The starting design was a helical minibinder of 93 residues, modeled against a pentapeptide repeat-containing protein from Paenibacillaceae. Its first and third helices lay across a target helix and the neighboring loops. All structures here were computed, and every effect on binding is a prediction drawn from them, never a measurement.

Target sequence: MQYSNLQDSDFSYSDLTNSTFKCSNLDRCKFDGANLTGAKILKSNLKGASFKDCILDHVDFSSSELSGVNMDNLTFNGATFNHSGLKGTSFRNAVFRHVTFNTEVKKTIFDGAKMDKATYALLKSFKANLQHVQIIK

Starting binder: DAAALAAYLRAEAKRFKGLSPIIFDVLIEMGASRSAQREYRRAKRQARRRIKKSKNPDEVDRIISDFIRFANDMIFRVDDEQEERERRRRRRR

Here is the predicted structure of the unmutated complex.
């Protein structure tokens, strides 16, 4: 999908593995329970989107707008957030392994998150607030 | 429009220039070898030159994305190597 207006679409419980959305309006889309493994959601607007109970392994959110999105309690293995809008995005109690964070994260919420040392070091270097974060193996 | 394109390309070049030292600092903190540091600097210089020559925003996006992937993979590799070295040291006690 490229240059698509898909706002308010319901992808709940969909198999979106290895799918591609580029330059798309995904505002308020529902991805609850979807399998987004290896999906590329690039240069897209995801404000108001829901990801409750998603599988997000190896998802690429590069250059996408996720400000204010709730990502609580999710697991991210090998996910990418390069040049992503993460202001006010919540990753409370999320688990991160080998996640690429090369973006502004000063106002991103990580309270209760668990992450490997490499992901922690990246977030610290980009000035994330990591007061209540646990490093895991 | 040409003015908007030129502004975009300048902004991406500036973002790369600011981003690459931050990632390098992480590589140093993780204990990267001098060889890994040289590899990083070489890749950074090559990416910077390609960005400066390009007038194609999709090409610039790809160059930056490829560099970020390369750099983060290097950080993950260095971290894995340190864990293996620590496991070997414990076995020699």
């Amino acid at each position: 999908m490229q240059y698509s207006n898909l706002q308010d679409s319901d992808f709940s419980y969909s198999d979106l593995t290895n799918s591609t959305f580029k330059c798309s309006n995904l505002d308020r889309c529902k991805f609850d329970g979807a399998n987004l493994t290896g999906a590329k959601i690039l240069k897209s607007n995801l404000k108001g989107a829901s990801f409750k109970d998603c599988i997000l392994d190896h998802v690429d959110f590069s250059s996408s707008e996720l400000s204010g999105v709730n990502m609580d309690n999710l697991t991210f293995n090998g996910a990418t957030f390069n040049h992503s809008g993460l202001k006010g995005t919540s990753f409370r109690n999320a688990v991160f392994r080998h996640v690429t964070f090369n973006t502004e994260v000063k106002k991103t919420i990580f309270d209760g998150a668990k992450m490997d040392k490499a992901t922690y070091a990246l977030l610290k270097s980009f000035k994330a607030n990591l007061q209540h974060v646990q490093i895991i193996k | 429009d040409a003015a908007a394109l030129a502004a975009y390309l300048r902004a991406e070049a500036k973002r790369f220039k600011g981003l690459s030292p931050i990632i390098f600092d992480v590589l140093i903190e993780m204990g990267a070898s001098r060889s890994a540091q040289r590899e990083y600097r070489r890749a950074k210089r090559q990416a910077r030159r390609r960005i400066k020559k390009s007038k194609n925003p999709d090409e610039v996006d790809r160059i930056i994305s490829d560099f970020i992937r390369f750099a983060n993979d290097m950080i993950f590799r260095v971290d894995d190597e340190q864990e293996e070295r620590e496991r070997r040291r414990r076995r020699r006690r």

Binder helix 1 ran along target Lys117 to Phe126, while helix 3 reached from that stretch to loops bearing target Lys43, Asn82, His98 and Thr100. Each mutant carried replacements in the binder and was compared with the template, the best design up to that point.

The first mutant combined p.Ile22Lys and p.Asp79Ala. Ile22 had rested against target Ser125 and Phe126, with a backbone hydrogen bond to the serine, and Asp79 had touched target Ala118. It scored above the starting design and became the template. Lys22 kept the bond and the Phe126 contact, while Ala79 only grazed Ala118. Binder Asn72 gained a hydrogen bond to target Asn102, and binder Phe76 reached target Val99. Removing a charge beside nonpolar Ala118 may have helped, but neither replacement was tested alone.

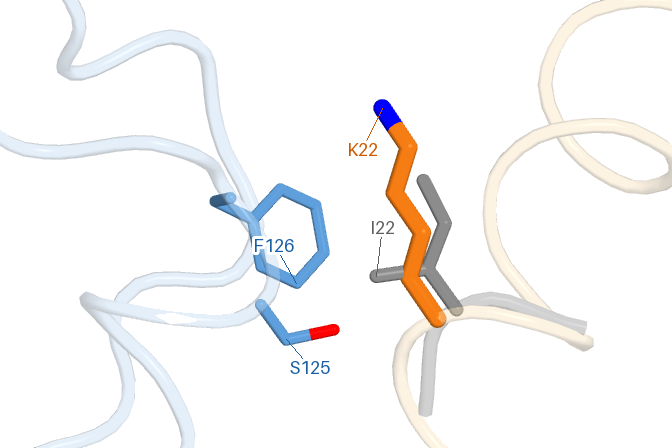
Binder p.Ile22Lys beside target Ser125 and Phe126, with the old side chain gray, the new one orange and target residues blue. Each close-up shows one of several predicted models, with close polar atoms joined by dashes; the text goes by what most predictions agree on, which may be fewer bonds.

Next came p.Val26Asn with p.Gln82Asp. Val26 had sat on target Ala121 and Leu122, whereas binder Gln82 had no lasting contact. The pair ranked far worse, and no reliable binding arrangement emerged. An amide on that nonpolar patch was the likelier culprit, since burying it means giving up water.

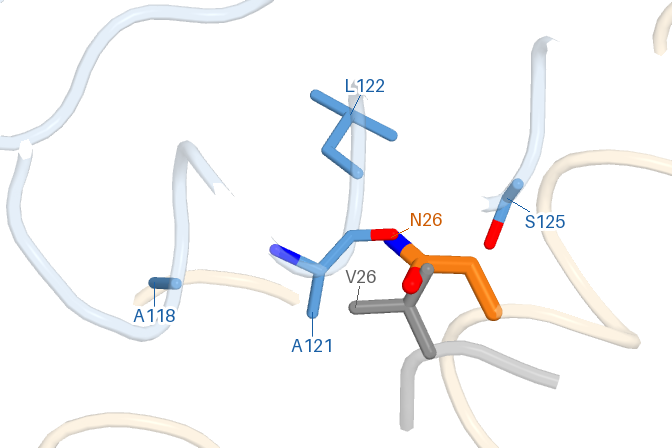
Binder p.Val26Asn with target Ala118, Ala121, Leu122 and Ser125.

In p.Lys22Asn with p.Ile68Met, one original residue had contacted target Ser125 and Phe126, the other target Asn82 and Asn102. This mutant scored far below the template and could not be placed with confidence. Asparagine lacks lysine's long hydrocarbon stem and methionine is more flexible than isoleucine, so either might have loosened the fit.

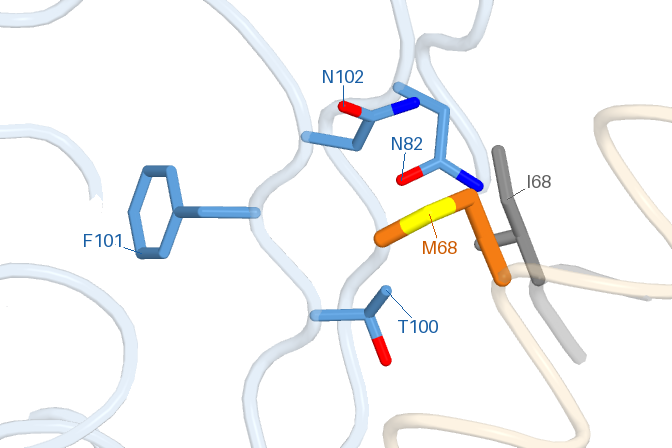
Binder p.Ile68Met near target Asn82, Thr100 and Asn102.

On its own, p.Leu19Asn removed a leucine that leaned on target Phe126. The replacement was computed to be strongly unfavorable, leaving the binder's position uncertain. This template apparently depended on nonpolar cover for the aromatic ring.

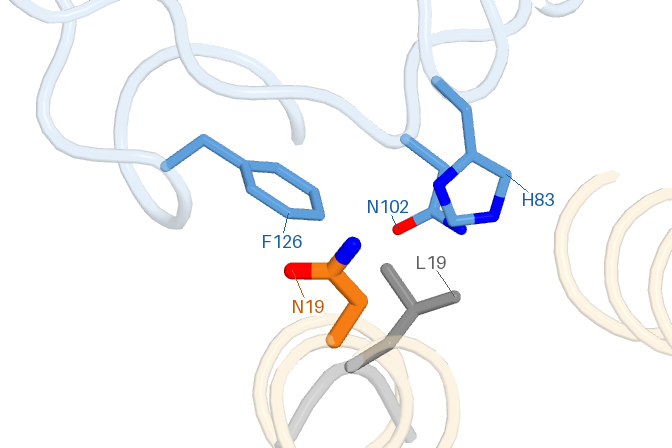
Binder p.Leu19Asn with target His83, Asn102 and Phe126.

Binder Phe76 spanned target His98, Val99, Ala118 and Leu122 before p.Phe76Gln was introduced. The mutant ranked far worse and yielded no trustworthy complex. A flexible, polar side chain was probably a poor substitute for a broad ring between the target's loop and helix.

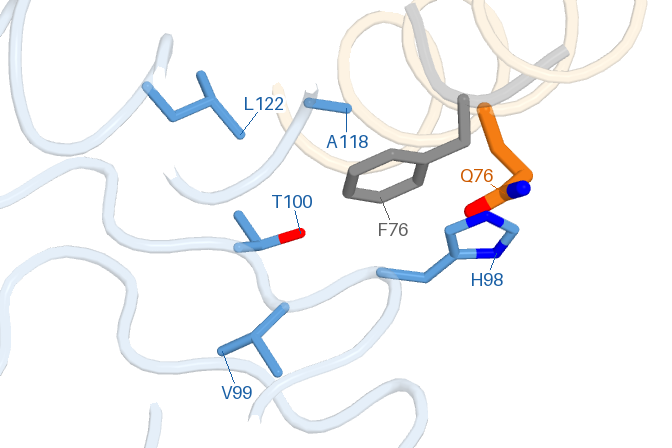
Binder p.Phe76Gln, overlaid on the earlier design's pose, among target His98, Val99, Ala118 and Leu122.

The replacements p.Ile23Ser and p.Val26Ile altered residues that touched target Asn102 and Phe126, and target Ala121 and Leu122, respectively. Together they scored far below the template. With no dependable model of the complex, lost packing at 23 could not be distinguished from crowding at 26.

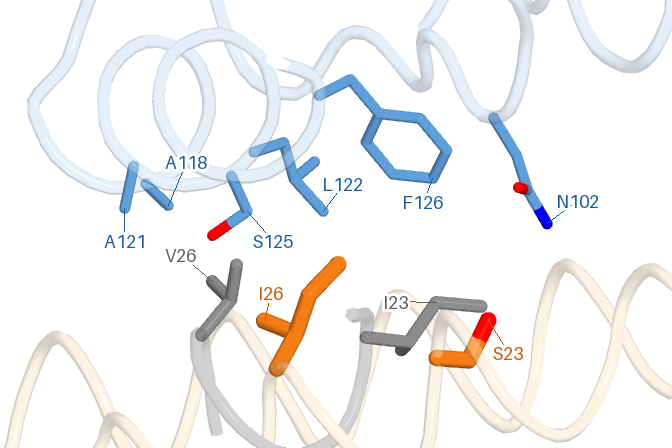
Binder p.Ile23Ser and p.Val26Ile near target Asn102, Ala121, Leu122 and Phe126.

With p.Phe76Ile, an aliphatic side chain took over from the ring lying against target His98, Val99, Ala118 and Leu122. It was computed to be highly unfavorable, and the docking was unresolved. Hydrophobicity alone evidently did not suffice; the ring's size and flatness probably mattered too.

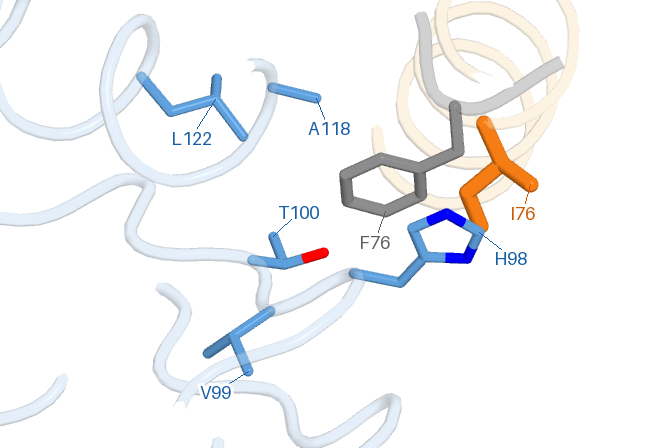
Binder p.Phe76Ile, superimposed on the earlier design's pose, with target His98, Val99, Ala118 and Leu122.

The replacement p.Ile75Val trimmed one carbon from a residue that only brushed target Ala118 and Leu122. It ranked better and was carried into the template. Val75 settled against Leu122, and binder Phe76 added target Thr100, although binder Asn72 lost its hydrogen bond to target Asn102. The smaller side chain may have let helix 3 seat more closely.

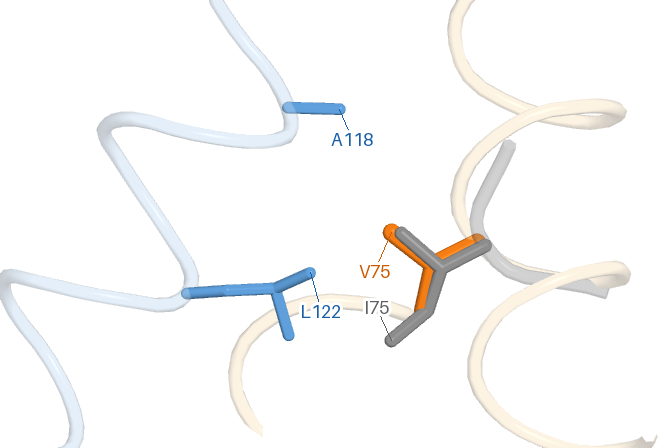
Binder p.Ile75Val beside target Ala118 and Leu122.

On this template, p.Leu19Asn again replaced the leucine touching target Phe126. The mutant scored about level and was not adopted. Asn19 retained the ring contact and hydrogen-bonded to target Asn102, while binder Ile23 reached target Leu122 and binder Phe76 lost target Thr100. The new bond may have offset the added polarity. A replacement's effect thus depended on its background, here the valine at 75.

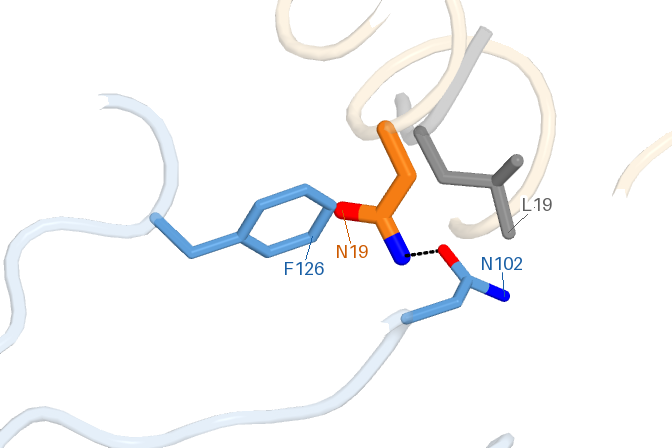
Binder p.Leu19Asn with target Asn102 and Phe126.

Then p.Leu19Asn, at that same contact with target Phe126, was paired with p.Ile28Met, at a position with no regular target partner. The combination ranked worse. Asn19 still met Phe126 but lacked the bond to target Asn102, and Met28 stayed off the interface. Any influence of the methionine was presumably indirect.

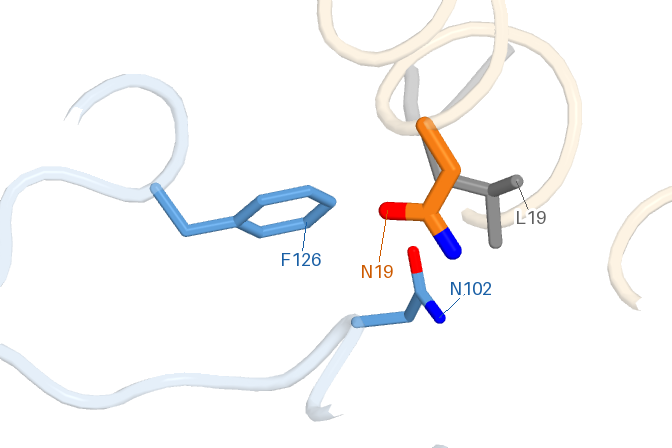
Binder p.Leu19Asn near target Asn102 and Phe126.

Another mutant joined p.Pro21Ala, where the proline made no steady contact, to p.Val26Ala, over target Ala121 and Leu122. It ranked about the same, so the template stood. Ala26 kept both partners and made a backbone hydrogen bond to target Ser125. Among other shifts, binder Glu29 formed a salt bridge with target Lys124, but binder Asp61 lost its bridge to target Lys43. Gains and losses seemed to cancel.

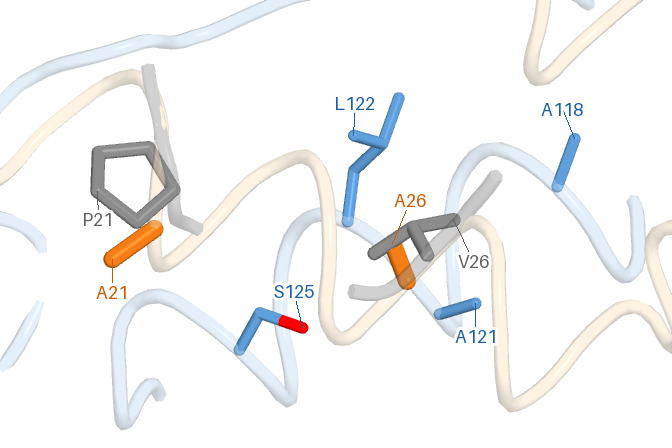
Binder p.Pro21Ala and p.Val26Ala, with target Ala121, Leu122 and Ser125.

The valine on target Ala121 and Leu122 was next changed by p.Val26Ser, alongside p.Asp80Asn, where the aspartate had skimmed target His98. This mutant scored far below the template. Ser26 kept its packing and hydrogen-bonded to target Ser125 and the Ala121 backbone, but Asn80 had no stable partner. Binder Met30 lost target Ala118, and binder Phe76 lost target Thr100. The new bonds may not have repaid the cost of burying a hydroxyl, though Asn80 could also have contributed.

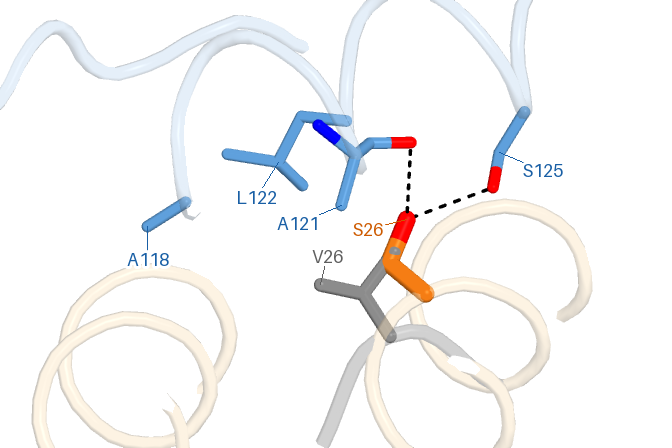
Binder p.Val26Ser with target Ala121, Leu122 and Ser125.

Combining p.Ile23Met and p.Phe76His changed a contact with target Phe126 and the ring covering target His98, Val99, Thr100, Ala118 and Leu122. The result was computed to be strongly unfavorable. Met23 left Phe126 and scarcely reached Leu122. His76 touched His98, Ala118 and target Thr119 but gave up the other three, suggesting that a smaller, polar ring filled the site poorly. Both replacements shed packing, so neither could be singled out.

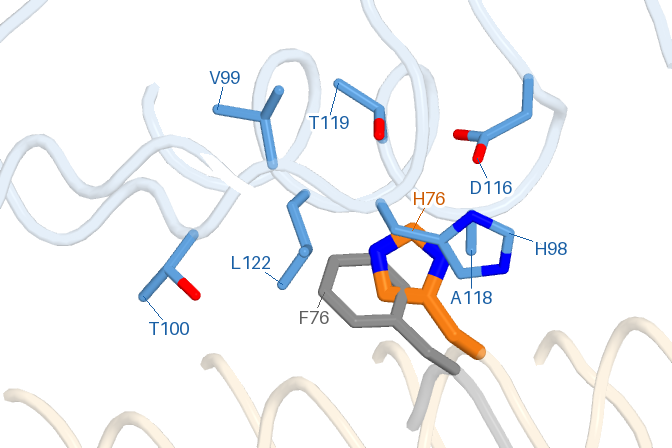
Binder p.Phe76His among target His98, Ala118, Thr119 and Leu122.

In p.Arg69Leu with p.Phe76Thr, the arginine had no consistent partner, while the phenylalanine covered the same five target residues. The mutant ranked far worse, with no credible placement. Loss of the large ring was the likely cause, in line with the single replacements at 76.

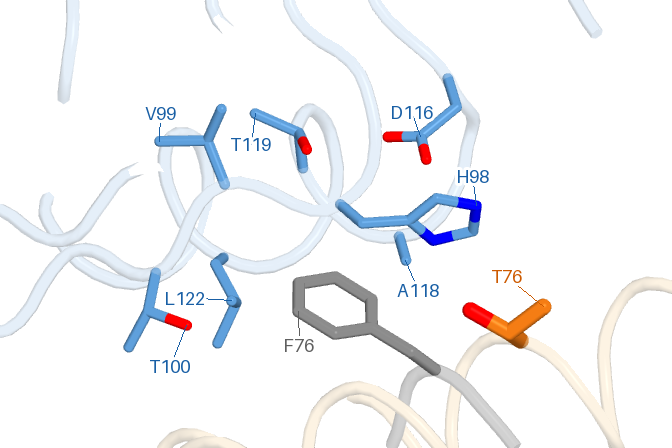
Binder p.Phe76Thr near target His98, Val99, Thr100, Ala118 and Leu122.

The pair p.Arg15Leu and p.Asn72Ser replaced residues resting on target His83 and Thr100, respectively. It scored below the template. Both contacts survived, Ser72 hydrogen-bonded to Thr100, and binder Asp58 formed a salt bridge with target Lys22. However, binder Leu19, Met30 and Phe76 lost target Phe126, Ala118 and Thr100, respectively. That packing probably outweighed the polar gains.

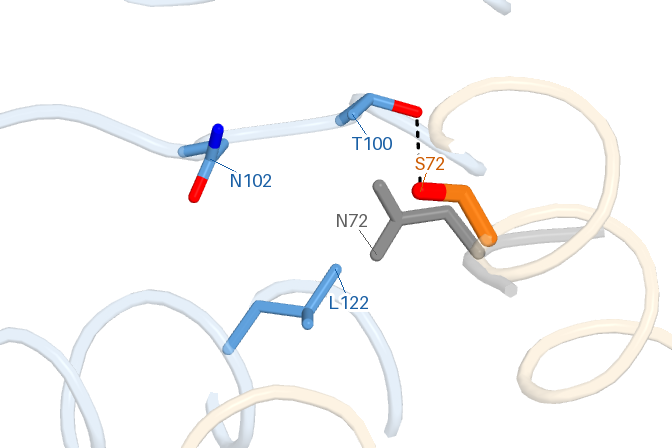
Binder p.Asn72Ser with target Thr100, Asn102 and Leu122.

A further mutant carried p.Ala11Lys, at a site without steady target contact, and p.Ile68Val, where the isoleucine met target Asn102. It was computed to be favorable and became the template. Val68 still met Asn102 and Lys11 found no lasting partner, so the contacts did not explain the gain.

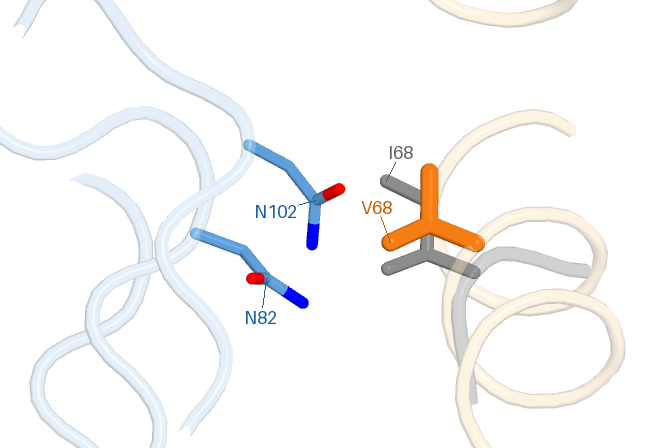
Binder p.Ile68Val beside target Asn82 and Asn102.

With p.Glu29Phe, an aromatic ring replaced a glutamate that lightly touched target Ala121. The mutant ranked worse. Phe29 lay against target Lys117, but binder Met30 lost target Ala118. The bulky ring may have disturbed its neighbor, and it also removed a negative charge near target lysines.

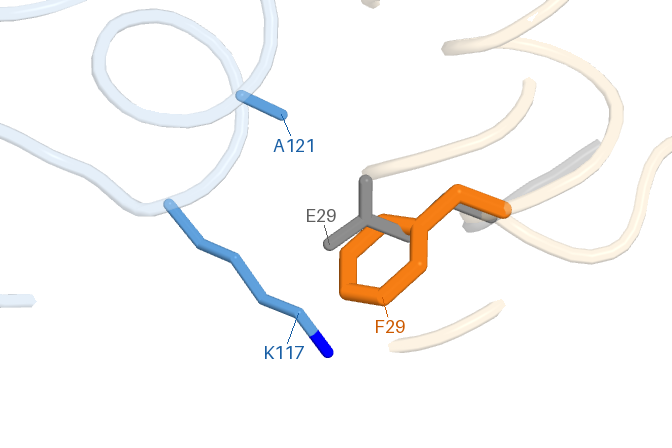
Binder p.Glu29Phe with target Lys117 and Ala121.

The combination of p.Leu19Asn and p.Ile23Met changed two residues that both bore on target Phe126. It scored far below the template, and its position on the target was unreliable. Altering both at once probably left the ring too little support.

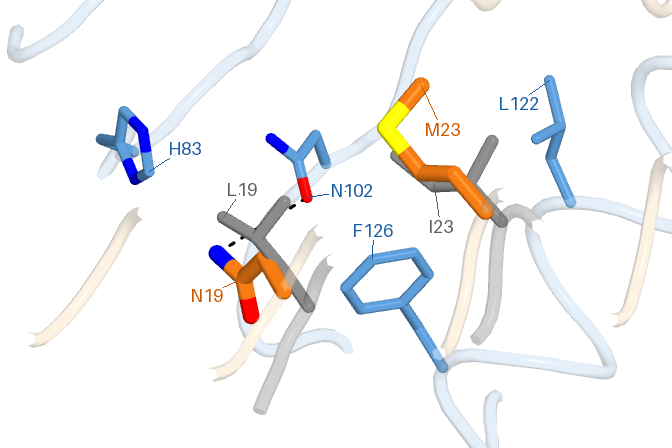
Binder p.Leu19Asn and p.Ile23Met near target Asn102, Leu122 and Phe126.

The best design overall carried p.Ala11Lys, p.Ile22Lys, p.Ile68Val, p.Ile75Val and p.Asp79Ala. It ranked far better than the start, and its interface was predicted with confidence.

Final binder: DAAALAAYLRKEAKRFKGLSPKIFDVLIEMGASRSAQREYRRAKRQARRRIKKSKNPDEVDRIISDFVRFANDMVFRVADEQEERERRRRRRR

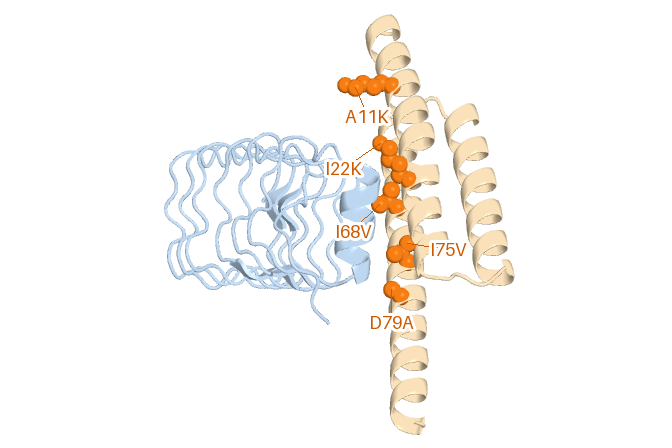
The final complex, with the target pale blue, the binder pale orange and side chains that differ from the start as orange spheres.

The predictions favored a largely nonpolar, closely fitted interface. Binder position 76 called for phenylalanine across target His98, Val99, Thr100, Ala118 and Leu122; every mutant with a smaller or polar residue there ranked far worse. Target Phe126 was best covered by binder Leu19, Ile23 and Lys22, with asparagine at 19 tolerated in just one setting. Target Ala121 and Leu122 suited a small nonpolar residue at binder 26, valine or possibly alanine, while binder Met30 covered target Lys117 and Ala118. Valine was preferred to isoleucine at binder 75, and it also fitted at 68.

Around this core, the final model had polar links from binder Arg15, Asp61, Asn72 and Asp80 to target His83, Lys43, Asn102 and His98, respectively. The predictions argued against polar side chains at binder 26, a bulky aromatic at 29, and extra hydrogen bonds gained at the expense of packing.